Changing a minibinder against a DUF4254 domain-containing protein

The target is a DUF4254 domain-containing protein from Alphaproteobacteria: MPKDLFHVAPAATFLVANCTALDNAALLLGGPAAQKRLRKLVDELTTAPMLTRRHHRELDALEDLLSLRHVHDEDRIEAARFAAIDPCDPVVEDICMLLDGLQEARKQEIWLV

The starting binder is: SETIAEKVLKNDPELFERLKKDPELFRKYVEDELRERYKGTPQTEKRFKRQVKVWLRFDLEVLRKNGASKEFVERVRKEFLR

Folding the sequences together gives this model.
């Protein structure tokens, strides 16, 4: 199993490859706290041989953020942040692409937990 | 930087009032406008539908701020924005 010892999780590969765009999206949608949370997750995944249950919970939170599911919930920071976004900003399309990519990468990993 | 609903409010207030009352008309209007806007842009139908969902979220806030009922807002969220 020598080559299998270096298998990188598809979600980890996705986060590293898109880390700048994800950093921008996390800051925009969830503020500095979400940005720091994303950066910590990216750092952890670059050295993780396998995704832990906590990593999956963190990926769930990231997917939830990118999905804009909570932007109409006035109790959540996402609502105020979403209200400030220009619908014509190219970042809107970036968020769609990032969500699609994250979901696809995670779909490929469902059996590694 | 003008949402579809803002443009309708400005240019066709009668249509705006109908959009506030009919979730399917609202969804269709937004989707039709975006199909024209993204005409010629290479993308999958899945990606296009995700963009429609995002624009519905922006436009729904405009409707809510301009008198759409809580019942209407919840119907749109439940039917199109889950």
């Amino acid at each position: 199993m020598p080559k299998d010892l270096f298998h990188v999780a598809p979600a980890a590969t996705f986060l590293v490859a898109n880390c700048t765009a994800l950093d921008n999206a996390a800051l925009l949608l969830g503020g500095p706290a979400a940005q720091k949370r994303l950066r910590k997750l990216v750092d952890e995944l670059t050295t993780a041989p396998m995704l832990t249950r906590r990593h999956h919970r963190e990926l769930d939170a990231l997917e939830d953020l990118l999905s804009l599911r909570h932007v109409h919930d006035e109790d959540r920071i996402e609502a105020a942040r979403f209200a400030a976004i220009d619908p014509c900003d190219p970042v809107v399309e970036d968020i769609c692409m990032l969500l699609d990519g994250l979901q696809e990468a995670r779909k490929q990993e469902i059996w590694l937990v | 930087s003008e949402t579809i609903a803002e443009k309708v409010l400005k240019n066709d207030p009668e249509l705006f009032e109908r959009l506030k009352k009919d979730p399917e008309l609202f969804r269709k209007y937004v989707e039709d406008e975006l199909r024209e806007r993204y005409k010629g842009t290479p993308q999958t139908e899945k990606r296009f539908k995700r963009q429609v969902k995002v624009w519905l979220r922006f436009d729904l806030e405009v409707l809510r701020k301009n008198g759409a009922s809580k019942e209407f807002v919840e119907r749109v969220r439940k039917e199109f924005l889950r």

Every structure and every effect on binding described here is a computed prediction, not a measurement.

The first trial is V54I. Val54, on the binder's fourth helix, rests against the target's Leu68 and Val92. The predicted effect is negative, so the starting design remains the parent, the best design so far and the one each change is made on and compared with. Isoleucine keeps Leu68 but trades Val92 for Cys96, suggesting that even one extra carbon disturbs the fit.

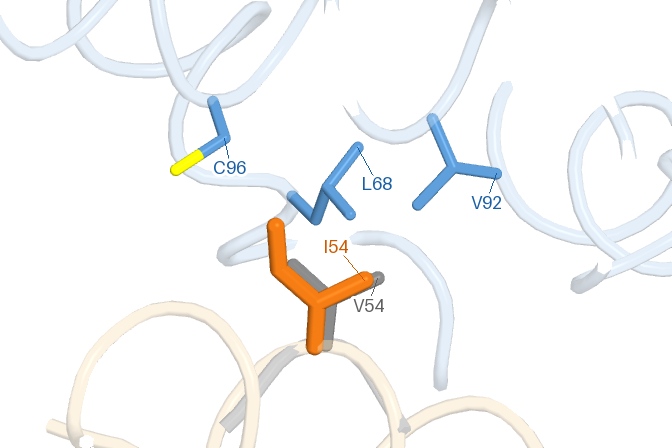
V54I beside the target's Leu68, Val92 and Cys96, with the old side chain in gray, the new one in orange and target residues in blue. The close-ups each come from a single predicted structure, whose polar contacts are dashed; the text counts only contacts that most of the models share.

Next is Q51L, a turn earlier on the same helix, where the binder's glutamine only grazes the target's Glu93 and Cys96. The predicted effect is strongly positive, and Leu51 is carried forward. The leucine settles against Cys96, and the binder's Tyr38 gains contact with the target's Glu93. A nonpolar side chain probably covers the cysteine better than a polar amide does.

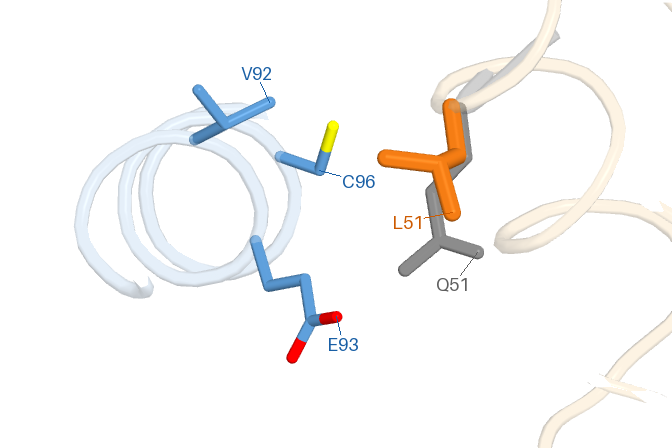
Q51L with the target's Val92, Glu93 and Cys96.

T3D changes a loop residue near the binder's N-terminus that brushes the target's Pro87. Here the predicted effect is negative, and threonine stays. Aspartate makes fuller contact with Pro87, but a carboxylate has little to gain from a proline ring, so the added contact may be of no use.

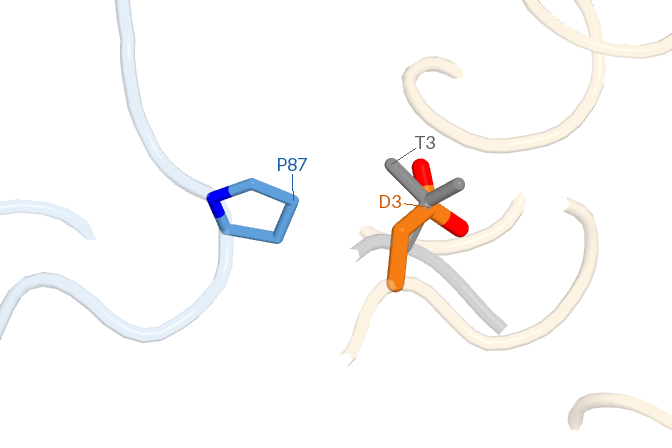
T3D with the target's Pro87.

The fourth trial pairs R47Y with E61H. The binder's Arg47 lies along the target's Cys96, Met97 and Asp100, forming a salt bridge with the aspartate, while its Glu61 touches and hydrogen-bonds to the target's His72. Together they have a negative predicted effect and are dropped. Tyr47 meets Glu93 and Cys96, and Tyr38 loses Glu93. His61 bonds to the backbone of the target's Val71 and touches His72, Ala79, Phe82 and Ala83. The lost salt bridge is a plausible cost, though the two changes cannot be separated.

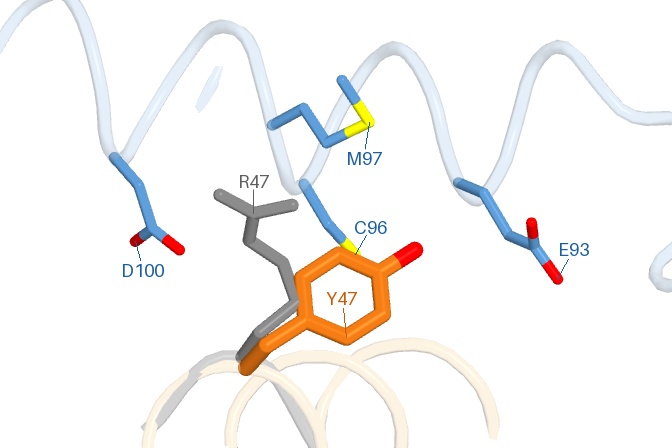
R47Y with the target's Glu93, Cys96, Met97 and Asp100.

L51V shortens the binder's leucine that sits against the target's Cys96. The predicted effect is negative, and the parent keeps Leu51. Valine still reaches Cys96, but it probably covers less of it, and branching so near the backbone is generally less comfortable in a helix.

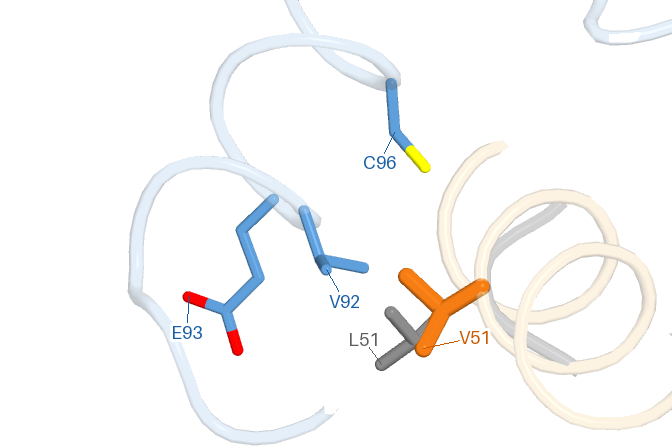
L51V with the target's Val92, Glu93 and Cys96.

S1G and T3S come together at the binder's N-terminus. Ser1 hydrogen-bonds to the target's Asp86 and touches Cys88, while Thr3 skims Pro87. The pair has a positive predicted effect, and both changes enter the parent. Gly1 bonds to Asp86 through its backbone, Ser3 still skims Pro87, and the binder's Trp55 loses contact with Cys88. Smaller residues may let the chain end settle more easily, but the contacts show no clear gain, and neither change can be credited alone.

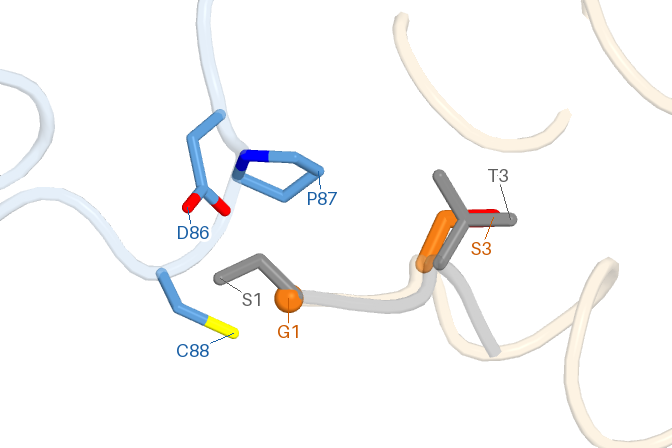
S1G and T3S with the target's Asp86, Pro87 and Cys88.

The seventh trial combines R57Y and E61G. The binder's Arg57 hydrogen-bonds to the backbone of the target's Leu68 and lies among Leu68, Val71, His72 and Phe82. Glu61 bonds to His72. The predicted effect is strongly negative, and neither change is kept. Tyr57 has the same neighbors and bonds to His72 through its own backbone, but the Leu68 bond is gone, and Gly61 hardly reaches His72. The binder's Arg77 also shifts from His72 to the backbone of the target's Arg69. Either a poorly fitting ring or a helix loosened by glycine could be responsible.

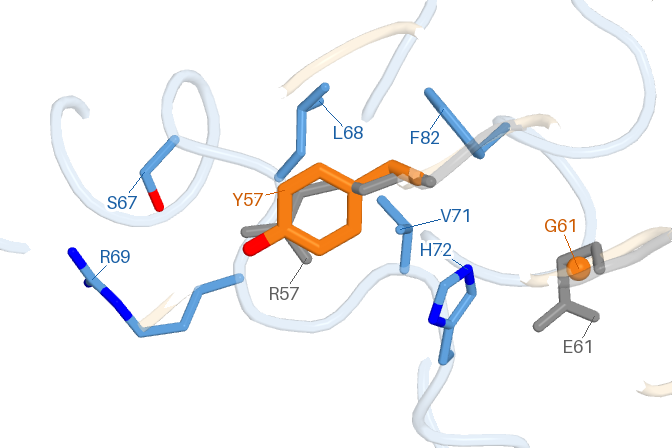
R57Y and E61G with the target's Ser67, Leu68, Arg69, Val71, His72 and Phe82.

V54F puts an aromatic ring in place of the binder's valine against the target's Leu68 and Val92. Its predicted effect is negative, so Val54 stays. Phenylalanine keeps both neighbors and adds Ser67, Ile95, Cys96 and Leu99, while the binder's Lys46 ends up near the like charge of the target's Lys107. As with isoleucine, the likely trouble is bulk: a larger residue can touch more while making the whole helix sit less well.

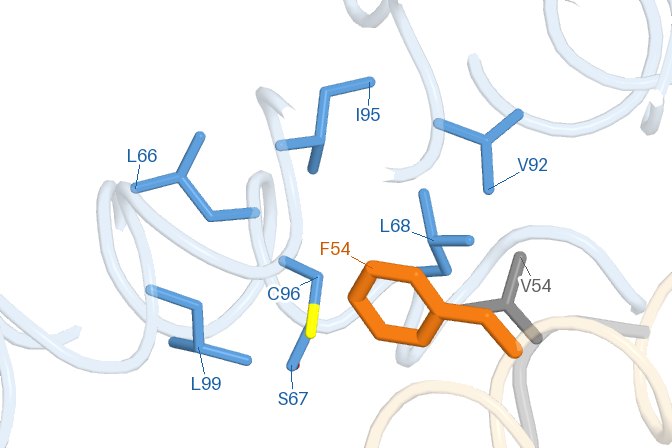
V54F with the target's Leu66, Ser67, Leu68, Val92, Ile95, Cys96 and Leu99.

R57Y is now tried alone, again replacing the binder's arginine that bonds to the target's Leu68 backbone and lies against Val71, His72 and Phe82. The predicted effect is strongly negative, and the parent stands. Tyrosine keeps the neighbors and makes its backbone bond to His72, but the Leu68 bond disappears, as does the bond from the binder's Glu61 to His72. Tyrosine is therefore enough to cause a large loss without E61G, perhaps because its rigid ring cannot follow the arginine's path.

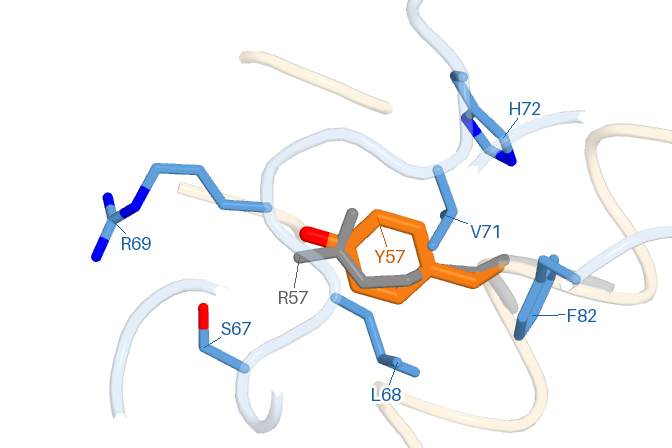
R57Y with the target's Ser67, Leu68, Arg69, Val71, His72 and Phe82.

R57L offers the same pocket, lined by the target's Leu68, Val71, His72 and Phe82, an aliphatic side chain. The predicted effect is about neutral, and Arg57 is retained. Leucine makes much the same contacts as tyrosine and loses the same hydrogen bonds. Those bonds and the arginine's charge thus appear dispensable, which points to the size or shape of the ring as tyrosine's problem.

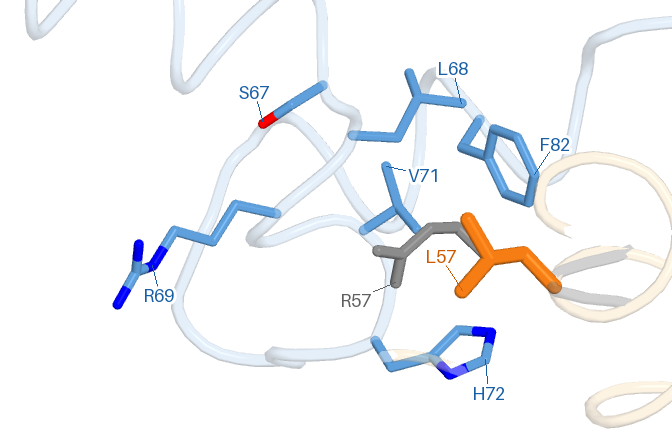
R57L with the target's Ser67, Leu68, Arg69, Val71, His72 and Phe82.

The eleventh trial makes R47E and F58R. The binder's Arg47 forms its salt bridge with the target's Asp100, and Phe58 nestles among the target's Phe82, Ile85, Pro87 and Val92. The predicted effect is strongly negative, and both are discarded. The variant cannot be placed reliably on the target, so there are no new contacts to read. Glutamate would face a like charge and arginine would bring a charge into a nonpolar patch; either might be enough.

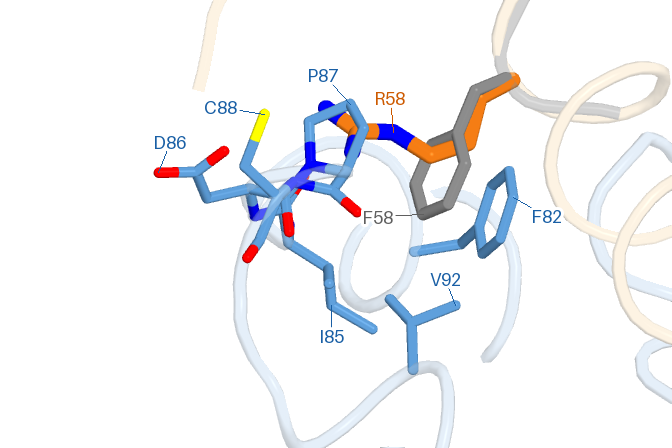
F58R, with the variant laid onto the parent's pose, beside the target's Phe82, Ile85, Asp86, Pro87, Cys88 and Val92.

R50K swaps one basic residue for another. The binder's Arg50 runs along the target's Cys96, Leu99 and Asp100, with a salt bridge to Asp100 and a hydrogen bond to Gln103. The predicted effect is strongly negative, so arginine stays. Lysine reproduces all these contacts, which leaves the size of the loss hard to explain. Nearby, the binder's Arg47 loses some contact with Cys96 and Asp100, and its Lys46 gains a salt bridge to Asp100. Arginine's broad, flat guanidinium group may organize this cluster in a way that lysine's amine cannot.

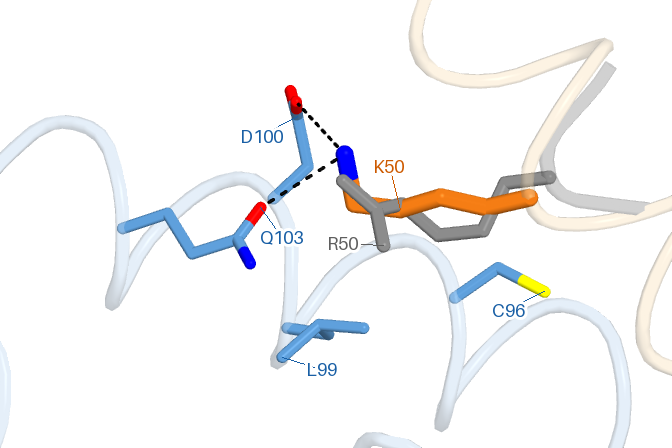
R50K with the target's Cys96, Leu99, Asp100 and Gln103.

W55F trims the binder's tryptophan that leans on the target's Pro87. The predicted effect is essentially nil, and the parent keeps Trp55. Phenylalanine holds on to Pro87 and also reaches Val92, while the binder's Glu61 lets go of the target's His72. Either aromatic ring seems able to cover the proline.

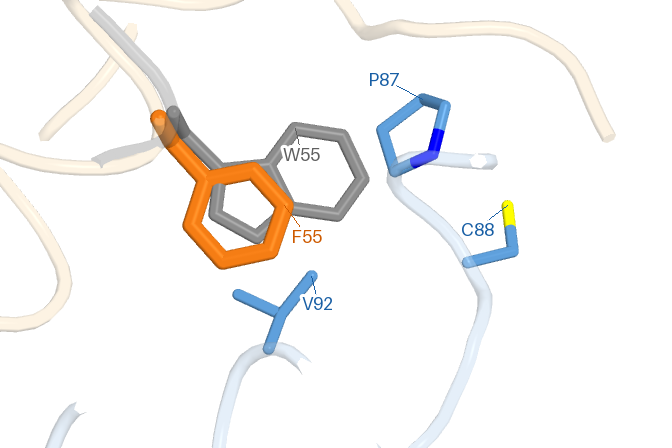
W55F with the target's Pro87, Cys88 and Val92.

S3N enlarges the binder's serine at the fringe of the target's Pro87. The predicted effect comes out negative, and Ser3 stays. Asparagine touches Pro87 just as lightly, the binder's Trp55 regains the target's Cys88, and Lys46 approaches the target's Lys107. These shifts offer no clear explanation, although with the aspartate result they suggest that a small residue suits position 3.

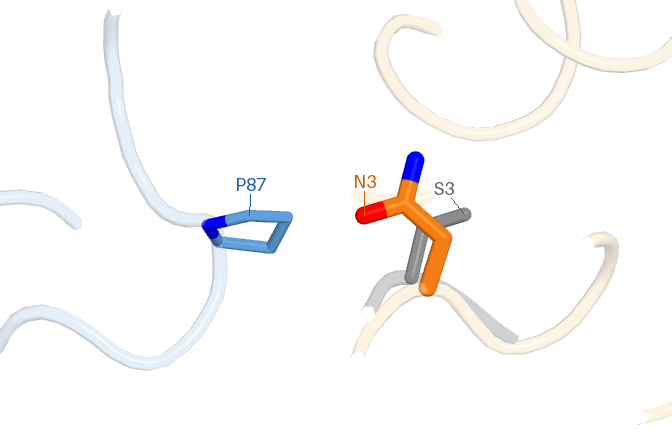
S3N with the target's Pro87.

L51R replaces the binder's leucine, which in the current parent touches the target's Glu93 as well as Cys96. The predicted effect is roughly neutral, so Leu51 remains. Arginine keeps Cys96 and forms salt bridges with Glu93 and Asp100. However, the binder's Tyr38 loses Glu93, and its Arg47 loses Cys96 and Met97. Arginine's hydrocarbon stem probably stands in for leucine, while the new salt bridges may be offset by the neighbors' losses.

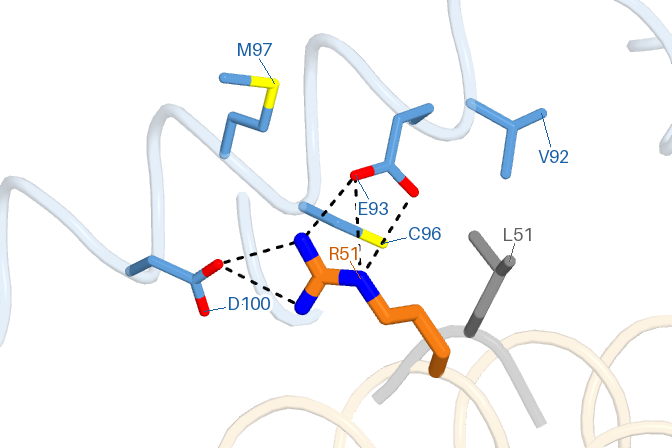
L51R with the target's Val92, Glu93, Cys96, Met97 and Asp100.

The sixteenth trial joins R47Y with L81E. The binder's Arg47 pairs with the target's Asp100 and lies over Cys96 and Met97, whereas Leu81, in its C-terminal loop, has only glancing contact with the target's His72. The predicted effect is strongly negative, and the pair is dropped. No trustworthy bound arrangement emerges. Every variant lacking Arg47 has fared worse, which suggests that it matters, but each carries a second change that could be to blame.

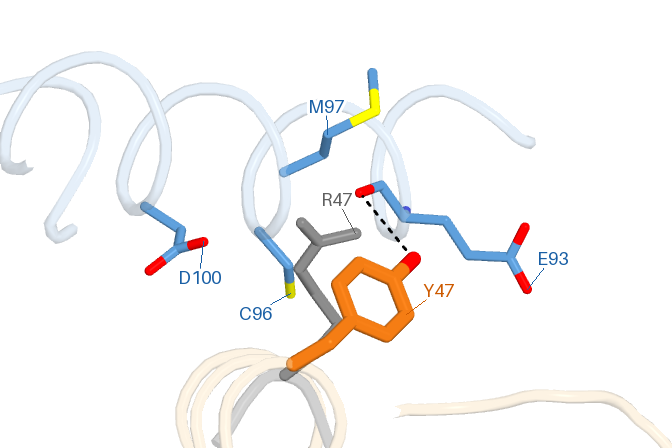
R47Y with the target's Glu93, Cys96, Met97 and Asp100.

L51D puts a short acidic side chain where the binder's leucine meets the target's Glu93 and Cys96. The predicted effect is strongly negative, and leucine is kept. Where this variant would sit on the target is uncertain. Aspartate probably gives up the nonpolar cover over Cys96 and is repelled by Glu93 and Asp100, the same acids that arginine pairs with.

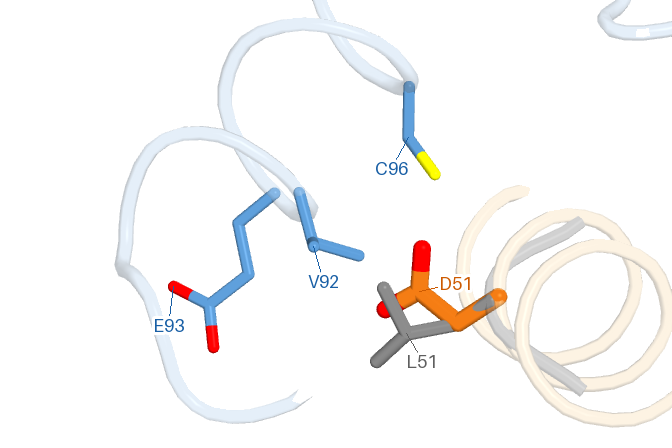
L51D, with the variant laid onto the parent's pose, beside the target's Val92, Glu93 and Cys96.

R57F and R77I change two binder arginines that touch the target's His72. Arg57 also bonds to the Leu68 backbone and lies against Val71 and Phe82, while Arg77 comes in from the binder's fifth helix. The predicted effect is strongly negative, leaving the parent as it is. The model finds no dependable placement for this variant. A ring at position 57 is suspect after the tyrosine results, though this trial alone cannot assign the loss.

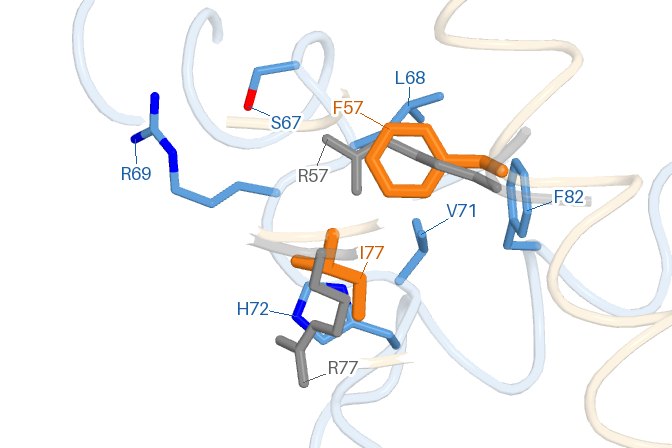
R57F and R77I with the target's Ser67, Leu68, Arg69, Val71, His72 and Phe82.

R77I is then tried by itself, replacing the binder's arginine that rests on the target's His72. The predicted effect is positive, and this variant becomes the parent. Isoleucine keeps the contact, and the binder's Arg57 gains a hydrogen bond to His72. A compact, uncharged neighbor may let the histidine sit better against Arg57. The result also implies that the previous loss comes from R57F, alone or in combination.

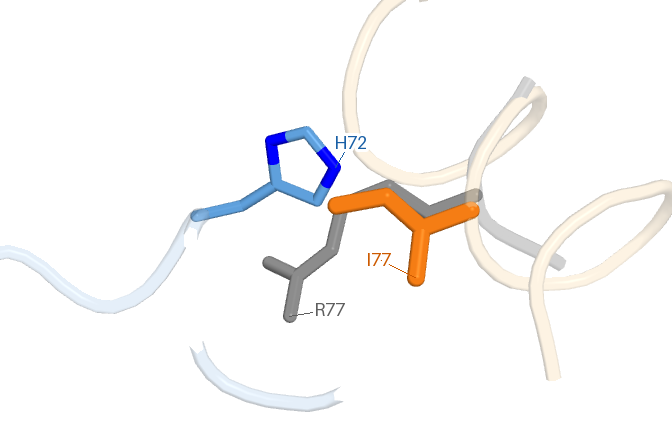
R77I with the target's His72.

The best design overall carries S1G, T3S, Q51L and R77I. It has a confidently modelled interface and is predicted to bind far better than the start. Its sequence is: GESIAEKVLKNDPELFERLKKDPELFRKYVEDELRERYKGTPQTEKRFKRLVKVWLRFDLEVLRKNGASKEFVERVIKEFLR

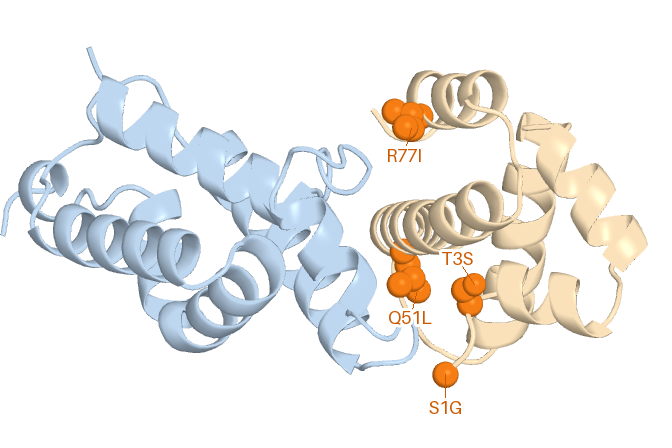
The whole final complex, with the target in pale blue, the binder in pale orange and the side chains that differ from the start as orange spheres.

Against this target, the predictions favor a binder whose fourth helix carries the interface. At one end, they favor arginine at binder position 50, and probably at 47, facing the target's Asp100. Lysine is a poor substitute at 50. Position 51 needs a long enough nonpolar stretch to cover the target's Cys96: leucine or arginine serves, glutamine and valine do less well, and aspartate is to be avoided.

In the middle, the predictions favor valine over larger residues at 54, against the target's Leu68 and Val92, and accept tryptophan or phenylalanine at 55, over Pro87. The binder's Phe58 fills the nonpolar patch around the target's Phe82 and Ile85 and looks worth keeping, though it is never changed alone.

Around the target's His72, they favor arginine or leucine at 57, with aromatic rings avoided, and isoleucine over arginine at 77. The binder's Glu61 bonds to His72 and its Arg64 pairs with the target's Glu74, but the first bond appears expendable and the second is untested. At the N-terminus, the small Gly1 and Ser3 are favored as a pair. Throughout, side chains that suit the local shape and charge are predicted to do better than those that merely touch more of the target.